Side-chain swaps in a minibinder against an ArnR1-like protein

The target is an ArnR1-like winged helix-turn-helix domain-containing protein from a Candidatus Bathyarchaeota archaeon. The sequence used may be a single domain of it.

Target sequence: MKGIRVVYRKGSSEVEITGENVNDVKEMIKYIPEIYLELEKTENRLVELKSTLSLIPGFVKYDEEGKPVLSVREEFLTSREAIILILKFAENGLKSSEIGEQLSKSGIVSVGYPSRLSEMLREGIVTRNELGNYVLTEKGKIIADEITTRLEEVALR

The site comprises the target's N-terminal tail, the strand that follows it and a neighbouring helical stretch. A 66-residue minibinder pairs its third strand with that target strand and lays its helix alongside.

Starting binder: SKYRLRRATVTVDGNVIIIRFEWEGEDGDEPDETSELEFEVSSPELMEEMLENVAEDKLFFAEVLQ

Co-folded model of the target and the binder:
């Protein structure tokens, strides 16, 4: 080997570069963080895929627009619980009309869902974000997790 | 960056220079980390130059790798 061989080791990964002189090596070292960011993104995508597969309940699917659709018989959920779950799985929240659409796609009849949204606003379960979309508050997220746990126990039967 | 440099230690063994970095988590809940930058140098002239750069610029390597 002629020149300088450089190895950077961090965690379980290493990056090796070679250069003919000190200045070349110093310039190449500046790119090591970018390489590690790409390695980390790849590893994080693999971990995220595993976690997503284990965290996507068998009672939720997504339509062609990426919006959640519940696969739960309506006797297992109240209309309030259905709205809370839909908002839990809607990444950026939903407008009132969109919530109604997702309830309908989920086979859940809820003629009173706008009243339910108003009640949940007053109770601090939901709020409106800067886009005017309904999103869960921290209180709402806790309730959504409790509903998810209950449905997972039922699904195991 | 969520890490701050705690210590950089230079070891020289023959034609090899190792800088060991000890990183401290800033949030208090982040575990401390270590990393190493190893140079293997083929000639005495390059080794002398590399040692001078490591002695003068070890904070540069820390800043770049942080």
């Amino acid at each position: 080997m002629k020149g300088i061989r450089v190895v950077y080791r961090k965690g379980s990964s290493e990056v090796e570069i070679t250069g003919e002189n000190v200045n070349d090596v110093k310039e190449m070292i500046k790119y090591i963080p970018e390489i590690y960011l790409e390695l980390e993104k790849t590893e994080n995508r693999l971990v995220e895929l595993k976690s997503t597969l284990s965290l996507i309940p068998g009672f939720v699917k997504y339509d062609e627009e990426g919006k959640p659709v519940l696969s739960v018989r309506e006797e297992f959920l109240t209309s309030r619980e259905a709205i809370i779950l839909i908002l839990k799985f809607a990444e950026n929240g939903l407008k009132s009309s969109e919530i109604g659409e997702q309830l309908s796609k989920s086979g859940i009849v809820s003629v009173g869902y706008p009243s339910r949204l108003s009640e949940m606003l007053r109770e601090g379960i939901v709020t409106r974000n800067e886009l005017g979309n309904y999103v869960l508050t921290e209180k709402g997220k806790i309730i959504a997790d409790e509903i998810t746990t209950r449905l997972e126990e039922v699904a195991l039967r | 960056s969520k890490y701050r440099l705690r210590r950089a230690t230079v070891t020289v063994d023959g034609n090899v220079i190792i800088i060991r970095f000890e990183w401290e988590g800033e949030d208090g809940d982040e575990p401390d980390e270590t990393s190493e930058l190893e140079f293997e140098v083929s000639s005495p002239e390059l080794m002398e130059e590399m040692l001078e750069n490591v002695a003068e610029d070890k904070l540069f390597f820390a800043e770049v790798l942080q």

Every structure here is computed, and every gain, loss or tie is an estimate rather than a measurement. Each variant makes swaps in the incumbent, the best binder so far, and is compared with it.

Variant 1. Should I expect Val41 to Ala with Asn53 to Gly to leave binding intact, or change it? Result: Leave it about intact, by prediction. On the binder's strand, Ala41 gives up valine's packing on target Ile4. On its helix, Gly53 loses contacts with target Val22 and Lys26, including a hydrogen bond. Binder Met50 now reaches target Ile4, which may compensate. The starting design remains the incumbent.

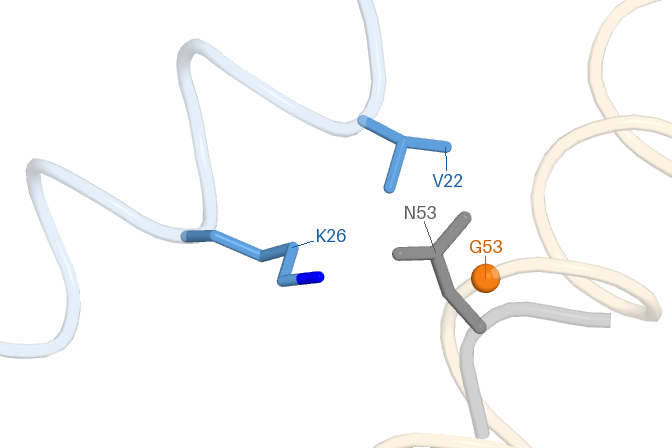
Asn53 to Gly beside target Val22 and Lys26, with the old side chain gray, the new residue orange and target residues blue. These views use one predicted model apiece and draw its polar contacts as dashes; the text goes by what most predictions agree on, which may be fewer bonds.

Variant 2. Should Glu36 to Trp with Leu65 to Ala go into affinity maturation? Result: No; the pair seems to undermine predicted binding severely. In the incumbent, binder Glu36 forms a salt bridge with target Arg9, while binder Leu65, at the helix end, rests against target Tyr8, Ile29 and Ile32. Alanine probably leaves that hydrophobic patch uncovered, but the variant has no reliable pose and either swap could be responsible.

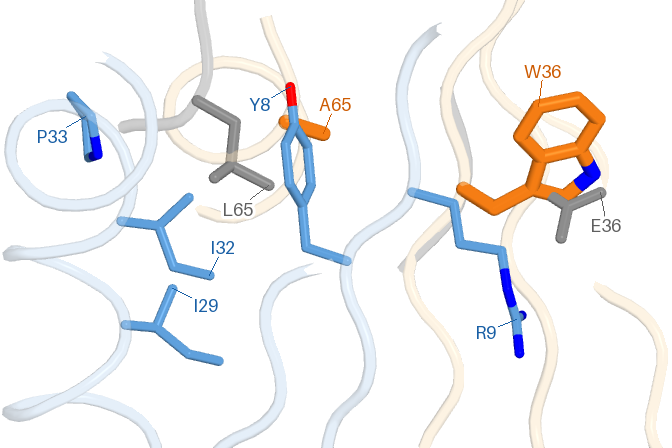
Glu36 to Trp and Leu65 to Ala, with target Tyr8, Arg9, Ile29 and Ile32.

Variant 3. Would ordering Leu46 to Phe with Asn53 to Leu give me a better binder? Result: No, a far worse one is predicted. Both sit on the binder's helix, where Leu46 lies against target Gly3 and Ile4, and Asn53 hydrogen-bonds to target Lys26. A ring may crowd the first spot, and leucine's side chain cannot make that bond. With no dependable model of the complex, both explanations are guesses.

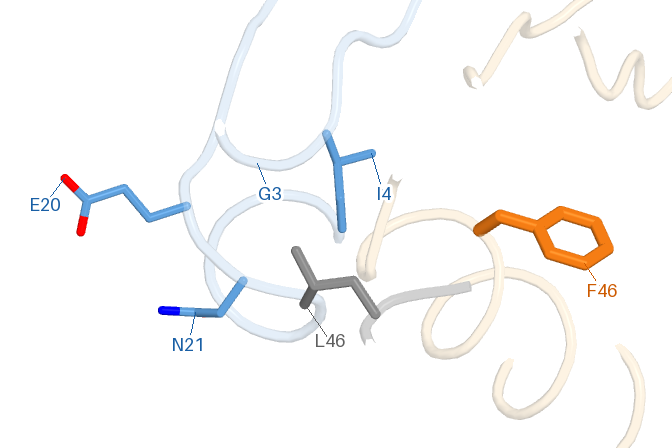
Leu46 to Phe, overlaid on the incumbent's pose, near target Gly3, Ile4, Glu20 and Asn21.

Variant 4. I need a binder at least as good as the incumbent. Does Glu33 to Asp with Leu65 to Gln clear that bar? Result: No, it is predicted to fall far short, with no convincing pose. Binder Glu33 only grazes target Lys10, so the likelier cause is polar glutamine facing target Tyr8, Ile29 and Ile32. Binder Leu65 is again implicated, though not tested alone.

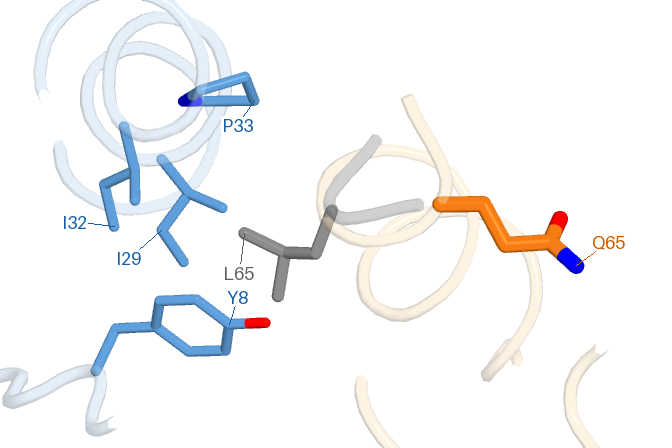
Leu65 to Gln, overlaid on the incumbent's pose, near target Tyr8, Ile29, Ile32 and Pro33.

Variant 5. Should I expect Phe39 to Ile with Val64 to Asp to change binding? Result: Yes, for the worse, as modelled. From the binder's strand, Phe39 spans target Ile4, Val6, Val25 and Ile29; isoleucine keeps only Val6. On the binder's helix, Asp64 retains target Lys30 but loses target Ile29. Both swaps thin the hydrophobic packing, which plausibly explains the drop.

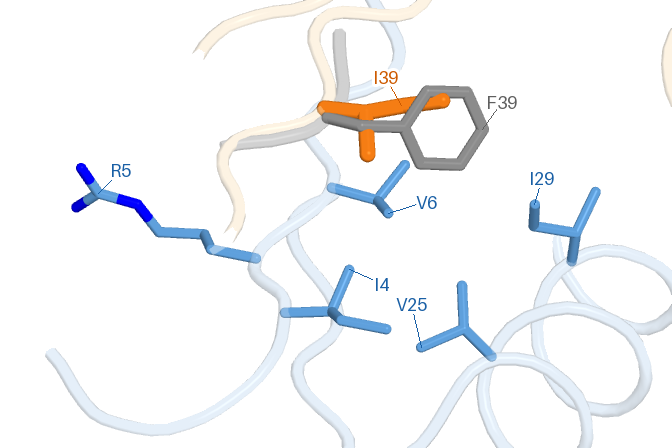
Phe39 to Ile, with target Ile4, Val6, Val25 and Ile29.

Variant 6. Should Phe39 to Glu go into affinity maturation? Result: No; predicted binding falls sharply, and the binder cannot be placed with confidence. This single swap shows that position 39 matters. Replacing the ring between the target's strand and helix would presumably bury a charge among nonpolar side chains, at a high cost in lost hydration.

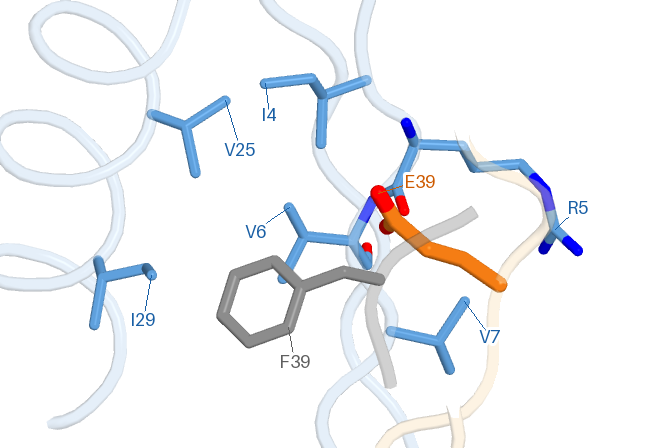
Phe39 to Glu, overlaid on the incumbent's pose, among target Ile4, Val6, Val25 and Ile29.

Variant 7. Would ordering Ser35 to Trp with Glu49 to Trp give me a better binder? Result: No, a much worse one is expected. Ser35, on the binder's strand, hydrogen-bonds to target Tyr8 and touches target Lys10. Glu49, on its helix, leans on target Val22. Tryptophan may be too bulky at either spot, but no trustworthy pose shows which.

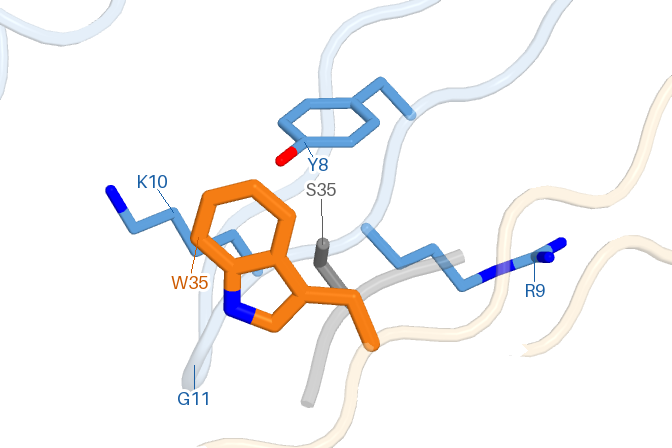
Ser35 to Trp, overlaid on the incumbent's pose, near target Tyr8, Arg9 and Lys10.

Variant 8. Is the Glu36 to Val variant at least as good as the incumbent? Result: Yes, it roughly matches it in predicted binding. Valine loses the salt bridge to target Arg9 but keeps the backbone hydrogen bond. Binder Glu38 also loses its bridge to target Arg5. Strand pairing seems to matter more here than charge. A tie leaves the incumbent in place.

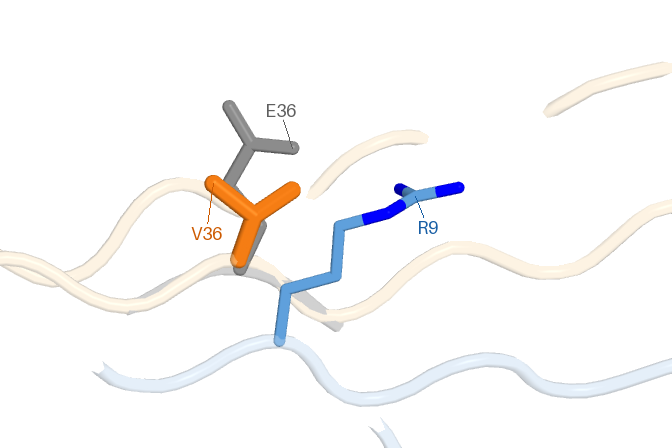
Glu36 to Val beside target Arg9.

Variant 9. Should I expect Leu37 to Tyr to leave binding intact, or change it? Result: Change it, for the worse, by prediction. The binder's leucine nestles against target Val6 and Tyr8. Tyrosine trades Val6 for target Ile29, and binder Ser35 loses its hydrogen bond to target Tyr8. The larger side chain probably disturbs the fit along the strand.

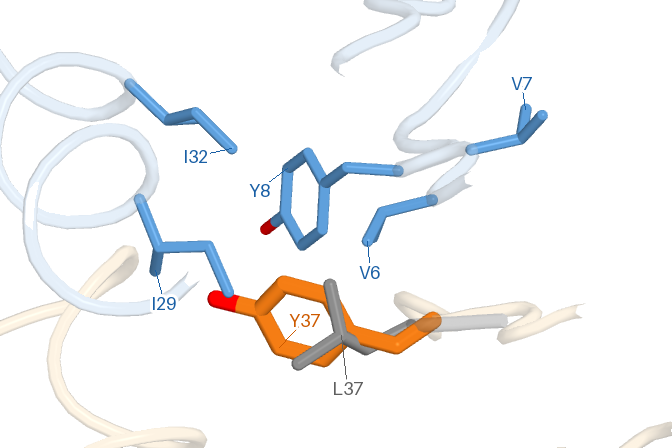
Leu37 to Tyr, with target Val6, Tyr8 and Ile29.

Variant 10. Should Met50 to Ile with Asp57 to Ser go into affinity maturation? Result: No; these helix swaps seem to weaken modelled binding. Binder Ile50 keeps target Val22 and adds target Ile4, which binder Phe39 no longer contacts. Binder Ser57 gives up the salt bridge to target Lys26. Either the altered packing or the lost charge could be the cause.

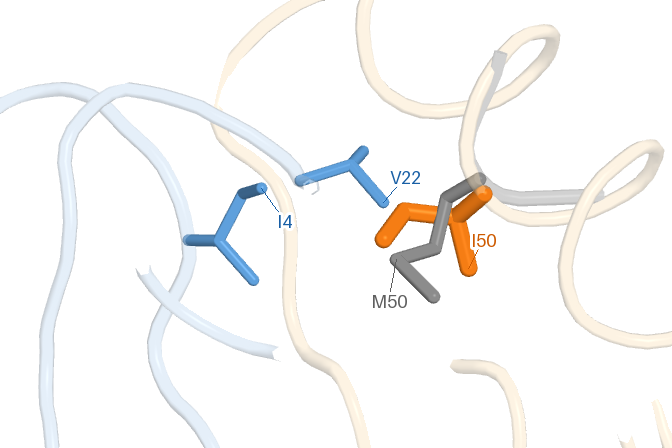
Met50 to Ile, with target Ile4 and Val22.

Variant 11. Would ordering Glu36 to Gln with Glu38 to Gln give me a better binder? Result: No, a roughly equivalent one is predicted. Their salt bridges to target Arg5 and Arg9 disappear, but backbone bonds to target Val7 and Arg9 persist, and binder Gln38 hydrogen-bonds to that Arg9. These two charges appear dispensable.

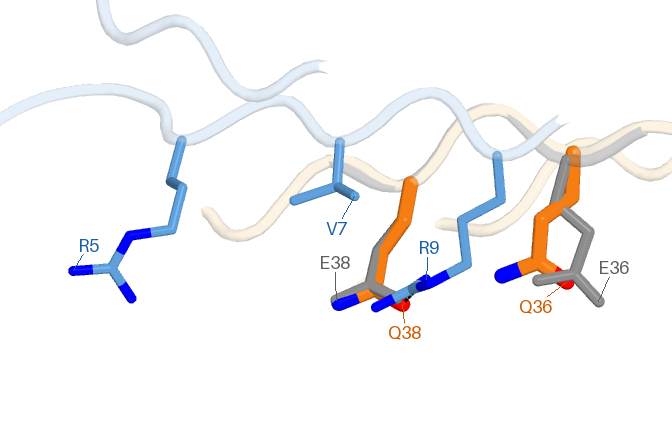
Glu36 to Gln and Glu38 to Gln, with target Arg5, Val7 and Arg9.

Variant 12. Does Val64 to Ile clear the bar set by the incumbent? Result: Yes, and it surpasses it in predicted binding. One carbon larger, isoleucine keeps target Ile29 and Lys30 and also reaches target Pro33. Elsewhere, binder Met50 gains target Ile4, while some contacts lapse, including binder Leu65 with target Ile29. Fuller hydrophobic coverage near Pro33 is the likely benefit. This variant becomes the incumbent.

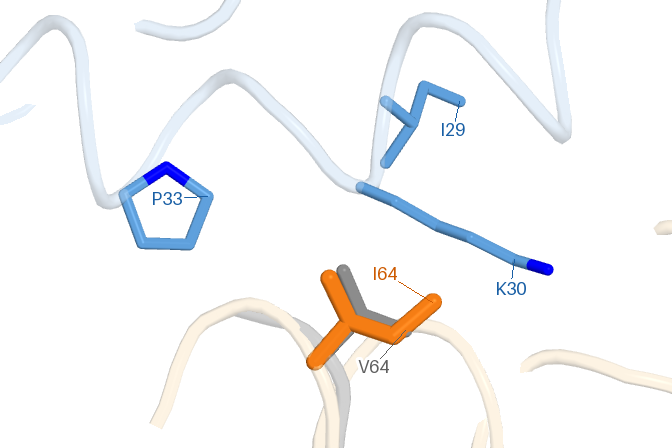
Val64 to Ile, with target Ile29, Lys30 and Pro33.

Variant 13. Should I expect Asp57 to Ser to change binding? Result: No, computed binding stays about the same. A hydrogen bond replaces the salt bridge to target Lys26, and binder Asn53 loses its own bond to that lysine. This points toward Met50 to Ile as the trouble in variant 10, although the background now includes Ile64. The incumbent keeps Asp57.

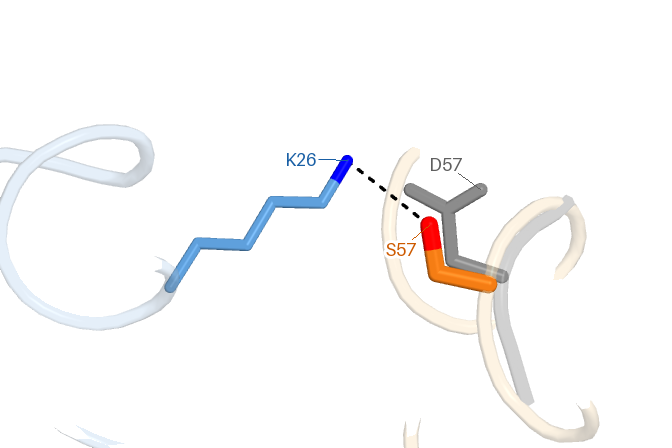
Asp57 to Ser beside target Lys26.

Variant 14. Should Glu40 to Val go into affinity maturation? Result: Optional; predicted binding seems unaffected. Valine loses the salt bridge to target Arg5 but preserves the backbone bond to it and still touches target Met1. Another charge on the binder's strand looks expendable. The swap is not carried forward.

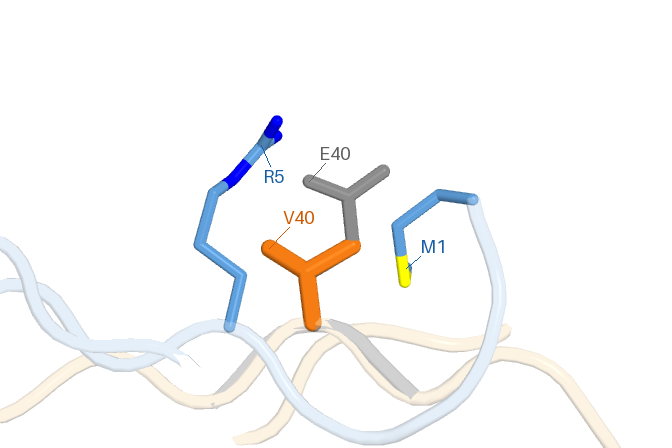
Glu40 to Val, with target Met1 and Arg5.

Variant 15. Would ordering Ser42 to Leu with Phe60 to Tyr give me a better binder? Result: Yes, a better one is predicted. In the binder's loop, Leu42 keeps contact with target Met1 and Lys2 and the backbone bond to target Gly3. Serine's side-chain bond is lost, but binder Ser43 now hydrogen-bonds to that glycine. On the binder's helix, either ring at 60 only brushes target Lys30. The contacts suggest a better-seated loop, though neither swap is isolated. Both enter the new incumbent.

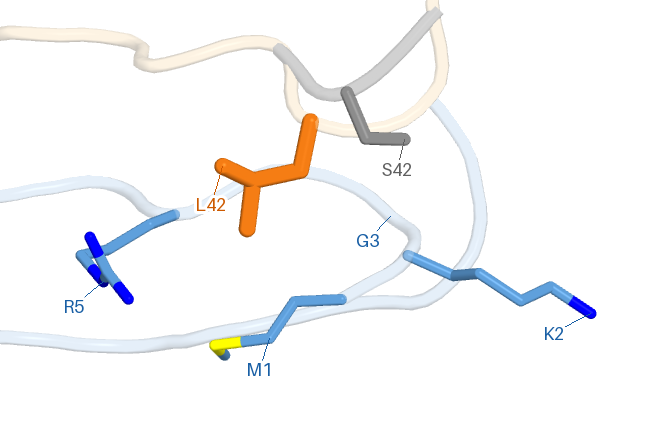
Ser42 to Leu, with target Met1, Lys2 and Gly3.

Variant 16. I need to match the incumbent at least. Does Leu42 to Lys manage that? Result: No, its predicted binding falls short. Lysine keeps the backbone bond to target Gly3 but leaves target Met1, and binder Ser43 loses its bonds to Gly3. A positive charge may sit poorly near target Lys2 and Arg5, unsettling the loop.

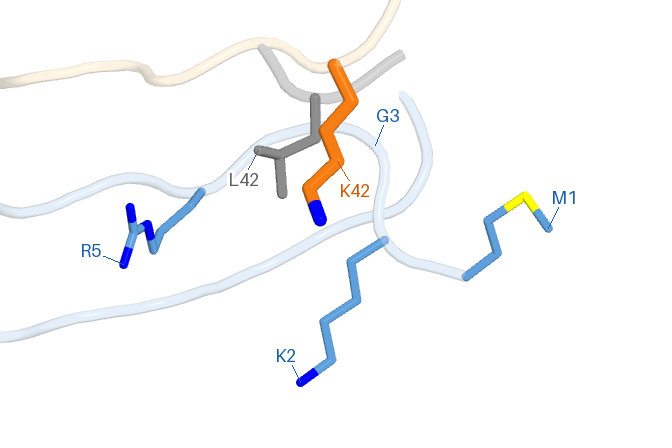
Leu42 to Lys, with target Met1, Lys2, Gly3 and Arg5.

Variant 17. Should I expect Glu36 to Lys with Leu37 to Lys to leave binding intact, or change it? Result: Change it, much for the worse, by prediction, and no credible pose emerges. Binder Lys36 could repel target Arg9, while binder Lys37 would put a charge where leucine meets target Val6 and Tyr8. Earlier variants make 37 the stronger suspect, but tolerance of neutral residues at 36 need not extend to a reversed charge.

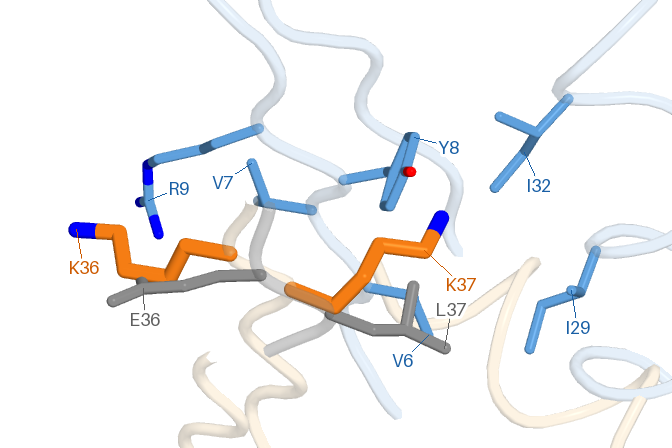
Glu36 to Lys and Leu37 to Lys, overlaid on the incumbent's pose, near target Val6, Tyr8 and Arg9.

The best design overall is variant 15, carrying Ser42 to Leu, Phe60 to Tyr and Val64 to Ile. It is predicted to bind far better than the start, and its interface is modelled with confidence.

Final binder: SKYRLRRATVTVDGNVIIIRFEWEGEDGDEPDETSELEFEVLSPELMEEMLENVAEDKLYFAEILQ

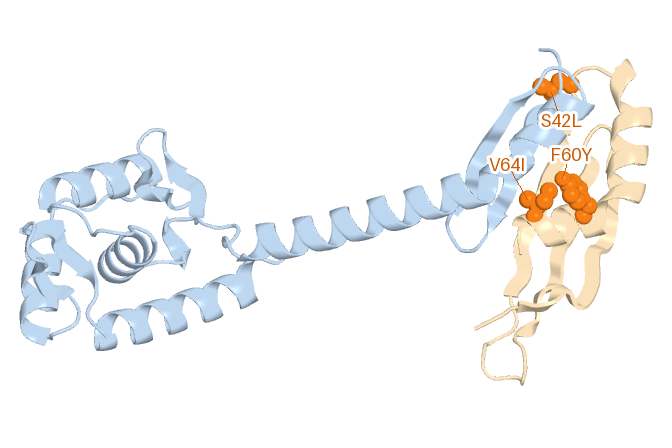
The final complex, with the target pale blue, the binder pale orange and side chains that differ from the start as orange spheres.

Against this target, the predictions favor a paired strand backed by well-fitted hydrophobic side chains. Binder positions 36, 38 and 40 supply backbone bonds to target Arg9, Val7 and Arg5. Their charges look negotiable: Val or Gln serves at 36, Gln at 38 and Val at 40. Binder 57 likewise accepts Ser.

For packing, the predictions favor binder Leu37 against target Val6 and Tyr8, and binder Phe39 between the target's strand and helix. They prefer Ile to Val at binder 64, near target Pro33, and Leu to Lys at binder 42, beside the target's tail. Keeping binder Ser35, Leu46, Met50 and Leu65 is prudent, though that evidence comes from paired swaps, and the contribution of Tyr60 is unresolved. The predictions argue against charge at the hydrophobic positions, a smaller or polar residue at 65, and larger rings where compact side chains already fit.